The site considered here, on arsenate reductase (glutaredoxin) from Cytophagia, posed a problem of mixed chemistry. Its largely helical surface placed acidic and basic side chains among prolines, leucines and phenylalanines, so a binder had to cover nonpolar patches while accommodating charged groups that would otherwise face water. An antibody Fv directed at this surface was varied stepwise, each mutant being compared with the best design so far, termed the baseline. All structures and effects on binding were computed rather than measured.

Target sequence: MITIYGIPACNTMKKAFDFLKNQSVSYEFHDYKKKSISPETLSLFLEKLGPATVLNKNGSTYKQLDDDTKKSLENPDSLFEFLQQKTSAIKRPILVDGERILAGFDEEKMHAWLNK

Starting Fv: VH: QVQLVESGGGVVRPGRSLRLSCAASGFSFSFSKFNWVRQAPGKGLEWVAYIFLNPDYVYYRDSVKGRFTISRDDSKNTLYLQMNSLRTEDTAVYYCARQEPRFYLGKGLHWYMSVWGLGTTVTVSS VL: DIVMTQSPLSLSVTPGEPASISCRSSQSLFFPFGYSRLDWYLQKPGHSPQLLIYLASNRDSGVPDRFSGSGSGTEYTLKISRVEAEDVGVYYCMQSYRFPYTFGQGTKLEIK

Predicted structure:
């Protein structure tokens, strides 16, 4: 079962949902804002994708931080704790199917990931 | 039983190399983060290196960058510290330490250096 | 690098009396979401370090309740309400807010 993680009111997420629908792909949606994120799931993201991929530096949640706090997030432990509490700073979409994981929306990459 | 056991210490001349190992048992190695911490004779504790769940994310104290390499082999449950170009100031007991996850009501899962090995001694002298 | 400064560096205490160790950081260790990345360790004579307190104020499993940690920002304190003979050793604070992780100089606690 494919699970897609993100926030539903995001243009990138809408594109991802439309693409999956057009490919007739069955999925579960995990809304970061409604369900937060389990430490186990966040650990999987950080292990498989790495801190640099999982942290969304382009959103307002990250950009509003002072420079000292931004520097502290270079420590992966601090990043883990920050993302648990501020899930809006987690990369979206993230797709998980068992041990397979894909971050972000790119039609070519997502098509290849869906077909293995 | 959660356990960390270091090995590979010894007496060497300056400029030589040693490889320290830290054998782990009793916990999920792949779900763990690790540090090397050293203590010179009669001195305090000094952090040396850190390795994350993703082994591409490693960090070092400045005085060892370029000389020391931390690595992990999850299939063998073993942490390593490759020490090249050793100097007399690298003389110390070297500890490996696991950052253990703890659940915290209302705060989630947090990671702490709660499990330490017994240490292995490295002596660098002429 | 964040400098951690402990005071006192040596402490001699009569059994049953309280002890207090301070730790000051050269910059704030307070993470904006409610905790400080400051831990306390005890190294008993001839042993490896053991965790006592994490995130400034939380006792590790098995640590007696006579140990308590407090503080935020740049000022932190470890207190022992009634010192026992088994508390002898060197106490270290450590920050894990930013690499490189750094320890205080250590505070040696002895029994009078």
């Amino acid at each position: 079962m494919i699970t897609i993680y993100g926030i539903p009111a995001c243009n990138t997420m809408k594109k991802a949902f439309d693409f999956l629908k057009n490919q007739s792909v069955s999925y579960e949606f995990h809304d970061y804002k409604k369900k937060s994120i389990s430490p186990e799931t966040l650990s999987l993201f950080l292990e498989k994708l790495g801190p640099a991929t999982v942290l969304n530096k382009n959103g307002s949640t990250y950009k509003q931080l002072d420079d000292d706090t931004k520097k502290s997030l270079e420590n992966p432990d601090s990043l883990f704790e920050f993302l648990q509490q501020k899930t809006s700073a987690i990369k979206r979409p993230i797709l998980v199917d068992g041990e397979r994981i894909l971050a972000g929306f790119d039609e070519e990459k997502m098509h290849a990931w869906l077909n293995k | 039983q959660v356990q960390l056991v270091e090995s590979g210490g010894g007496v060497v001349r300056p400029g030589r190399s040693l490889r320290l190992s830290c054998a782990a048992s009793g916990f999920s190695f792949s779900f763990s983060k690790f540090n090397w911490v050293r203590q010179a004779p009669g001195k305090g504790l000094e952090w040396v290196a850190y390795i994350f769940l993703n082994p591409d994310y490693v960090y070092y104290r400045d005085s060892v960058k370029g000389r020391f390499t931390i690595s992990r082999d999850d299939s063998k449950n073993t942490l390593y510290l490759q020490m090249n170009s050793l100097r007399t100031e690298d003389t110390a007991v070297y500890y490996c330490a696991r950052q253990e996850p703890r659940f915290y009501l209302g705060k989630g899962l947090h990671w702490y250096m709660s499990v330490w090995g017994l240490g292995t001694t490295v002596t660098v002298s002429s | 690098d964040i400098v951690m400064t402990q005071s006192p560096l040596s402490l001699s205490v009569t059994p049953g009396e309280p002890a207090s160790i301070s730790c000051r950081s050269s910059q704030s260790l307070f993470f904006p979401f409610g905790y400080s990345r400051l831990d306390w360790y005890l190294q008993k004579p001839g042993h490896s370090p053991q965790l006592l307190i994490y995130l400034a104020s939380n006792r590790d499993s098995g640590v007696p309740d006579r140990f308590s940690g407090s503080g935020s920002g740049t000022e932190y304190t470890l207190k022992i309400s009634r010192v026992e003979a088994e508390d002898v050793g060197v106490y270290y604070c450590m920050q894990s807010y930013r690499f490189p992780y750094t320890f205080g100089q250590g505070t040696k606690l002895e029994i009078k």

Binder residues carry the prefix HC (heavy chain) or LC (light chain), and unprefixed residues belong to the target. Numbering is sequential along each chain and follows no antibody scheme.

## Mutant 1: LC 99

LC Phe99→Leu gave a large predicted loss. The phenylalanine, in CDR-L3, had rested against Asn75 and Pro76. The mutant could not be placed reliably on the target, so its contacts were unknown, although a smaller, branched side chain may have covered this patch poorly.

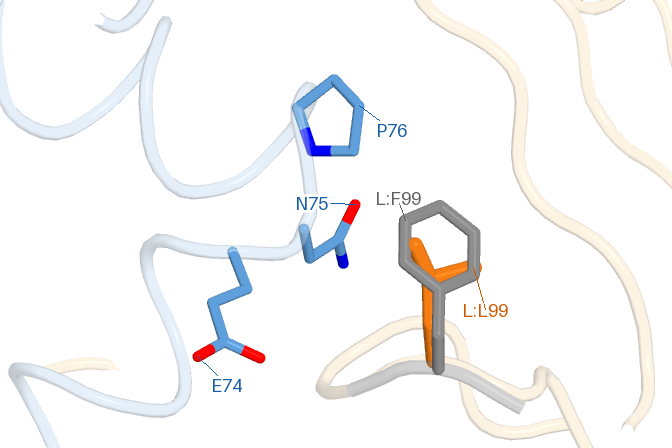
LC Phe99→Leu near Glu74, Asn75 and Pro76, with the old side chain in gray, the new one in orange and target residues in blue. Here and below, any dashes link polar atoms that lie close in one sampled model; only those that persist from model to model count as bonds in the text.

## Mutant 2: LC 97

With LC Tyr97→Leu, the Fv was a better predicted binder and became the baseline. The CDR-L3 tyrosine had touched Ser72 and hydrogen-bonded to Asp68. Leucine gave up that bond but stayed against Ser72, and its backbone bonded to Asn75. Packing also shifted elsewhere, suggesting that the smaller residue let the interface settle differently.

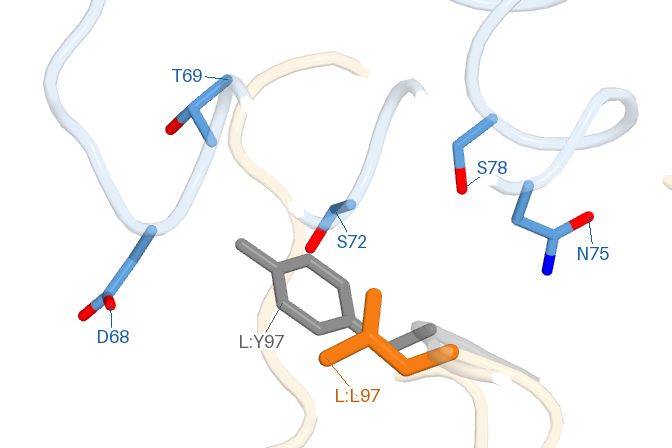
LC Tyr97→Leu with Asp68, Ser72 and Asn75.

## Mutant 3: HC 53

HC Leu53→Lys left predicted binding about the same and was not retained. In CDR-H2, packing against Ser43 and Glu47 gave way to a hydrogen bond with Ser43, apparently an even exchange. No salt bridge to Glu47 appeared, despite the complementary charge.

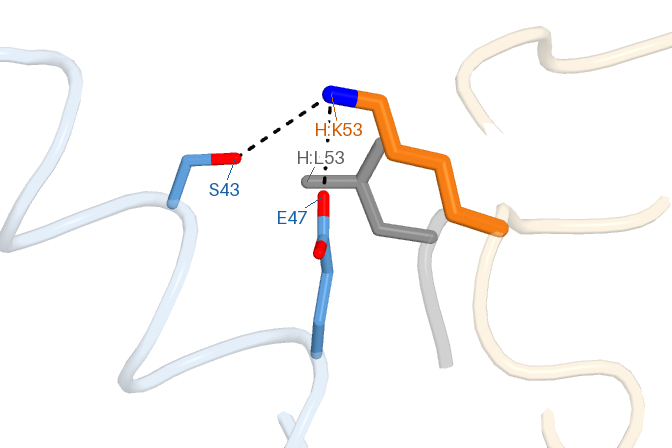
HC Leu53→Lys beside Ser43 and Glu47.

## Mutant 4: LC 32 and LC 98

LC Pro32→Val + LC Arg98→Tyr produced a predicted gain, and both replacements were carried forward. In CDR-L1, valine lay against Thr69, which proline had only grazed. In CDR-L3, arginine had engaged Asp68 through a salt bridge and a hydrogen bond to its backbone, but had also pressed against the like-charged Lys71. Tyrosine contacted Lys71 and Ser72 without that repulsion. This mutant alone could not apportion the credit.

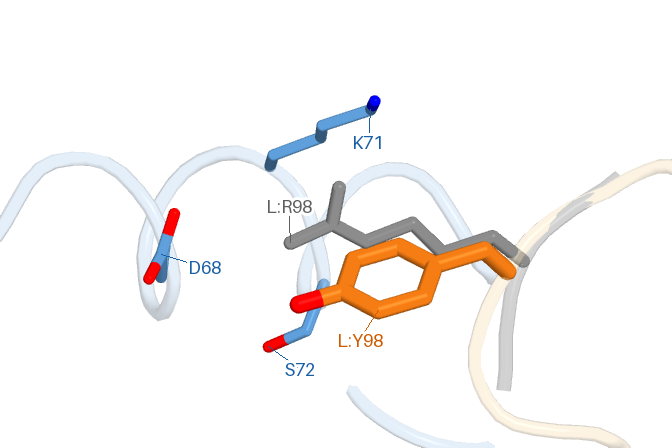
LC Arg98→Tyr among Asp68, Lys71 and Ser72.

## Mutant 5: HC 57

HC Tyr57→Trp made a much poorer predicted binder. The CDR-H2 tyrosine had covered Gly50 and Pro51 while hydrogen-bonding to the Ala52 backbone. Tryptophan touched the same residues but lacked the bond, suggesting that a larger ring could not substitute for a well-placed hydroxyl.

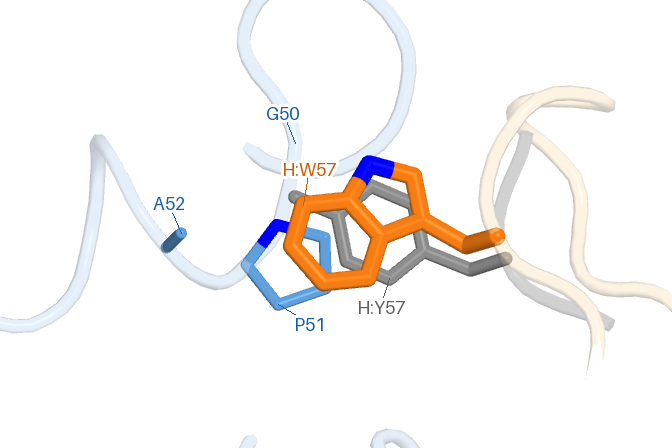
HC Tyr57→Trp with Gly50, Pro51 and Ala52.

## Mutant 6: HC 107

HC Lys107→Gly was predicted to be neutral, and the baseline stood. This CDR-H3 lysine had bonded to Gln85 through its backbone, whereas glycine merely brushed Gln84. Neither that bond nor the long, charged side chain seemed to contribute much.

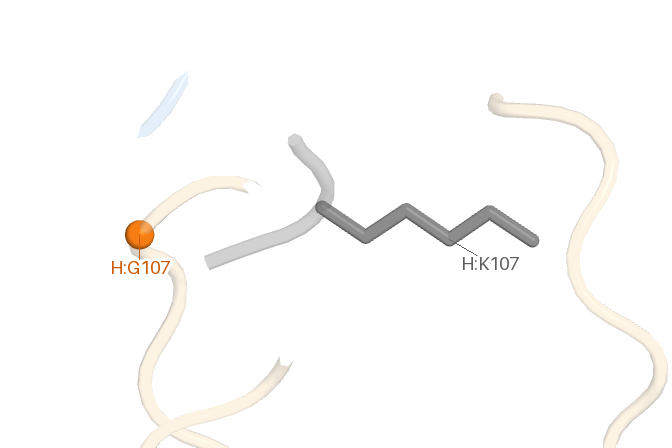
HC Lys107→Gly, with the old binder laid onto the new pose and no target residue near enough to draw.

## Mutant 7: HC 105

No appreciable predicted change followed HC Leu105→Glu, which was set aside. Neither residue maintained contact with the target from this CDR-H3 position, which probably explained why a charge was tolerated in place of a hydrocarbon.

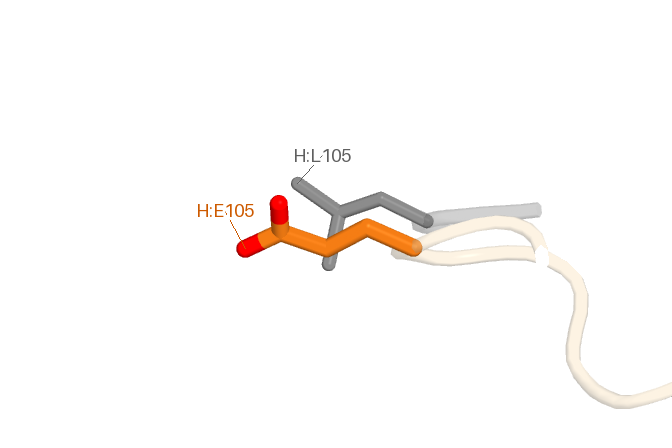
HC Leu105→Glu, with no target residue close enough to show.

## Mutant 8: LC 101

LC Tyr101→Lys roughly matched the baseline in predicted binding and was not adopted. The CDR-L3 tyrosine had hydrogen-bonded to Asn75 and Asp77, while lysine formed a salt bridge with Asp77. The ion pair may have compensated for the missing hydroxyl.

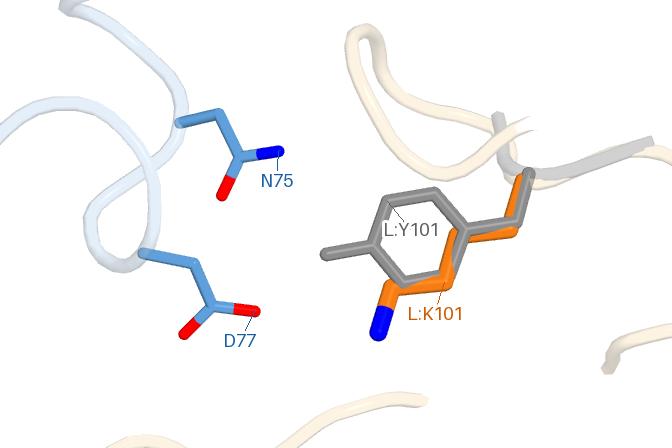
LC Tyr101→Lys beside Asn75 and Asp77.

## Mutant 9: LC 98

The reversion LC Tyr98→Arg brought a predicted loss, so tyrosine stayed. Arginine recovered its bonds to Asp68, but gave up contact with Ser72 and returned a positive charge to the vicinity of Lys71. Because LC Val32 remained, this comparison isolated the advantage of tyrosine. The salt bridge was perhaps outweighed by repulsion and the cost of stripping water from charged groups.

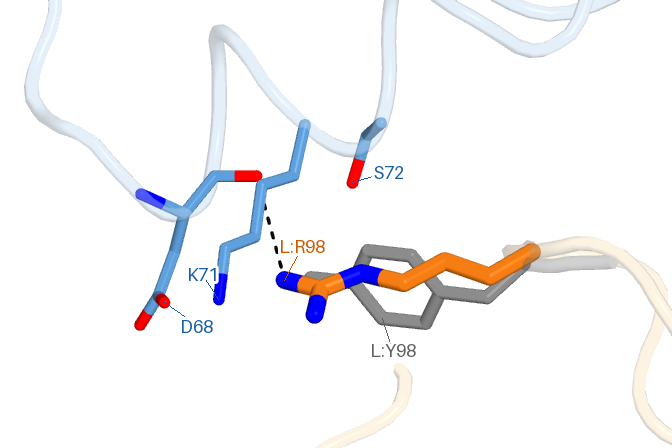
LC Tyr98→Arg with Asp68, Lys71 and Ser72.

## Mutant 10: HC 30

HC Ser30→Asn made little predicted difference and was not kept. Both small polar residues only skimmed Glu47, consistent with a peripheral role for this CDR-H1 position.

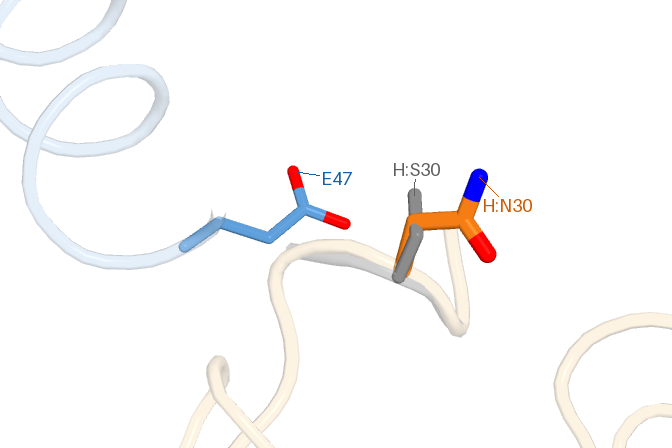
HC Ser30→Asn near Glu47.

## Mutant 11: HC 111 and LC 33

HC Trp111→Ile + LC Phe33→Leu yielded a comparable predicted binder, leaving the baseline in place. In CDR-H3, tryptophan had lain against Phe80, whereas isoleucine met Asp77 and bonded through its backbone to Glu81. In CDR-L1, leucine preserved the contacts with Phe82 and Gln85 but exchanged Lys86 for Glu81. The hydrogen bonds from HC His110 to Glu81 and from LC Leu97 to Asn75 disappeared. Opposing effects may have cancelled, as neither replacement was examined alone.

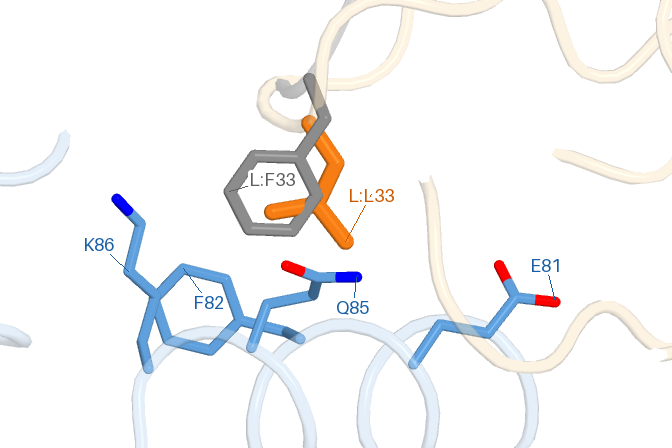
LC Phe33→Leu among Glu81, Phe82, Gln85 and Lys86.

## Mutant 12: HC 52

The HC Phe52→Leu mutant was a poorer predicted binder. From CDR-H2, phenylalanine had spanned the nonpolar patch of Leu46, Pro51 and Pro76. Leucine reached only Pro76, and nearby HC Phe31 and HC Leu53 lost their packing against Ser43. The patch appeared to require reach as well as hydrophobicity.

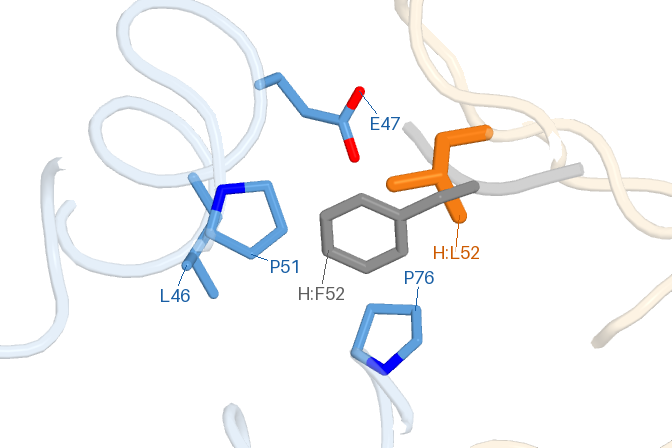
HC Phe52→Leu with Leu46, Glu47, Pro51 and Pro76.

## Mutant 13: HC 107 and LC 31

HC Lys107→Glu + LC Phe31→Lys resulted in a predicted loss. The CDR-H3 backbone bond to Gln85 dwindled to a glancing contact. In CDR-L1, phenylalanine had covered Ser72, Leu73 and Ser78, whereas lysine found no stable partner. The earlier tolerance of glycine at HC 107 pointed toward the missing ring as the cause, although a penalty from glutamate could not be excluded.

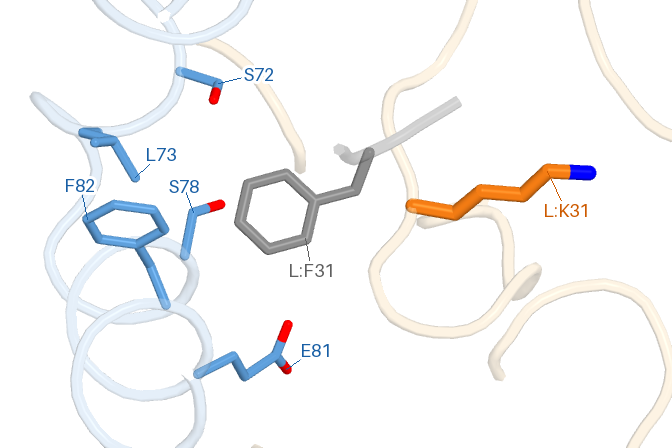
LC Phe31→Lys near Ser72, Leu73 and Ser78.

## Mutant 14: LC 31

LC Phe31→Leu made the Fv a poorer predicted binder. Packing across Ser72, Leu73 and Ser78 was replaced by marginal contact with Asp68, Thr69 and Ser72, and LC Phe33 lost its contact with Lys86. Since even a nonpolar substitute fell short, the broad face of the ring probably mattered.

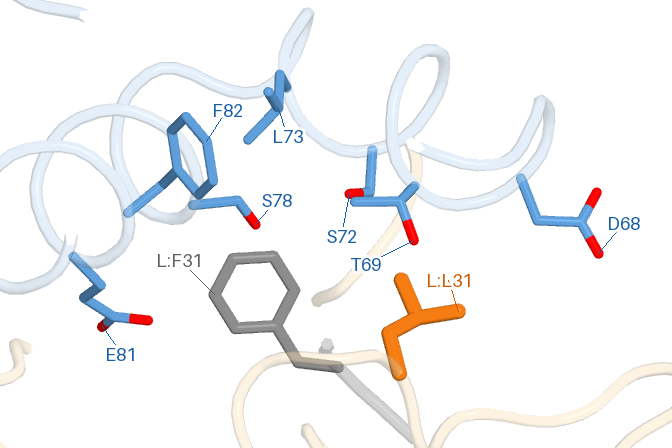
LC Phe31→Leu with Asp68, Thr69, Ser72, Leu73 and Ser78.

## Mutant 15: HC 50

For HC Tyr50→Met, the predicted loss was large. This CDR-H2 tyrosine had lain against Pro76 and Asp77 and hydrogen-bonded to the latter. Methionine offered neither a rigid ring nor a hydroxyl, but the modelled complex was too uncertain to show which absence mattered.

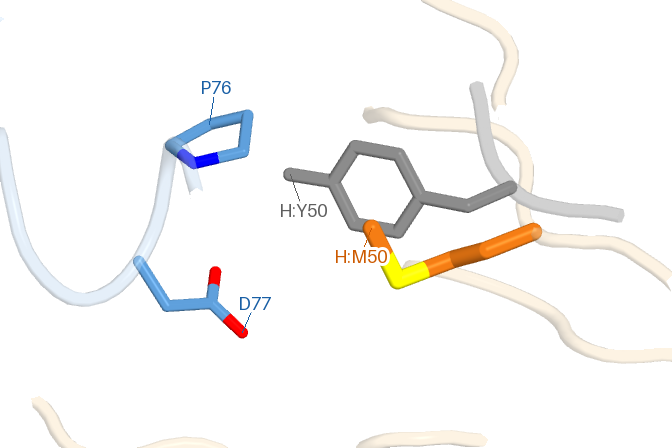
HC Tyr50→Met beside Pro76 and Asp77.

## Mutant 16: LC 37

LC Arg37→Lys delivered a predicted gain and entered the baseline. Lysine preserved the CDR-L1 salt bridge to Glu81 but lacked the arginine's hydrogen bond to Ser78. Contacts were also lost elsewhere, including the backbone bond from LC Leu97 to Asn75, so the contacts did not explain the improvement.

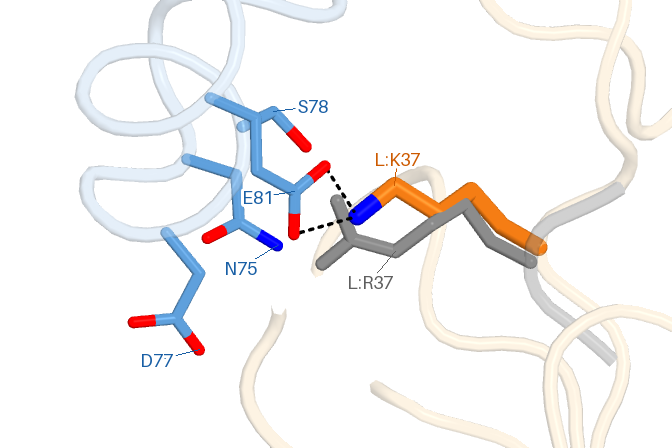
LC Arg37→Lys with Asn75, Asp77, Ser78 and Glu81.

## The resulting design and the preferences of the site

The best design overall combined LC Pro32→Val + LC Arg37→Lys + LC Tyr97→Leu + LC Arg98→Tyr and was a far better predicted binder than the starting Fv.

Final Fv: VH: QVQLVESGGGVVRPGRSLRLSCAASGFSFSFSKFNWVRQAPGKGLEWVAYIFLNPDYVYYRDSVKGRFTISRDDSKNTLYLQMNSLRTEDTAVYYCARQEPRFYLGKGLHWYMSVWGLGTTVTVSS VL: DIVMTQSPLSLSVTPGEPASISCRSSQSLFFVFGYSKLDWYLQKPGHSPQLLIYLASNRDSGVPDRFSGSGSGTEYTLKISRVEAEDVGVYYCMQSLYFPYTFGQGTKLEIK

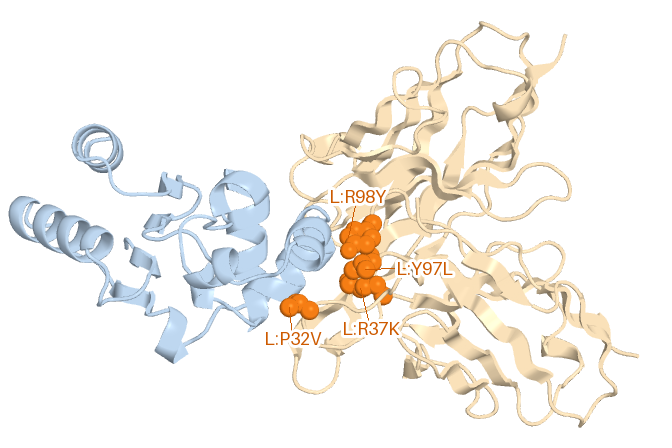
The whole final complex, with the target in pale blue, the binder in pale orange and side chains that differ from the start as orange spheres.

The predictions favored an interface carried by aromatic residues around Pro51, Pro76 and their neighbors. Phenylalanine was preferred at HC 52, LC 31 and LC 99, and tyrosine at HC 50 and HC 57, where packing came with hydrogen bonds to Asp77 and the Ala52 backbone, respectively. Near Lys71 and Ser72, they favored leucine at LC 97 and tyrosine at LC 98, while lysine at LC 37 was the preferred partner for Glu81. LC Val32 accompanied a predicted gain, but its own contribution remained unresolved.

HC 30, HC 53, HC 105, HC 107 and LC 101 tolerated the single replacements tried, without predicted benefit. The changes to avoid, according to the predictions, were shrinking the key phenylalanines to leucine, exchanging HC Tyr50 for methionine or HC Tyr57 for tryptophan, and placing arginine beside Lys71, even when it offered a salt bridge to Asp68.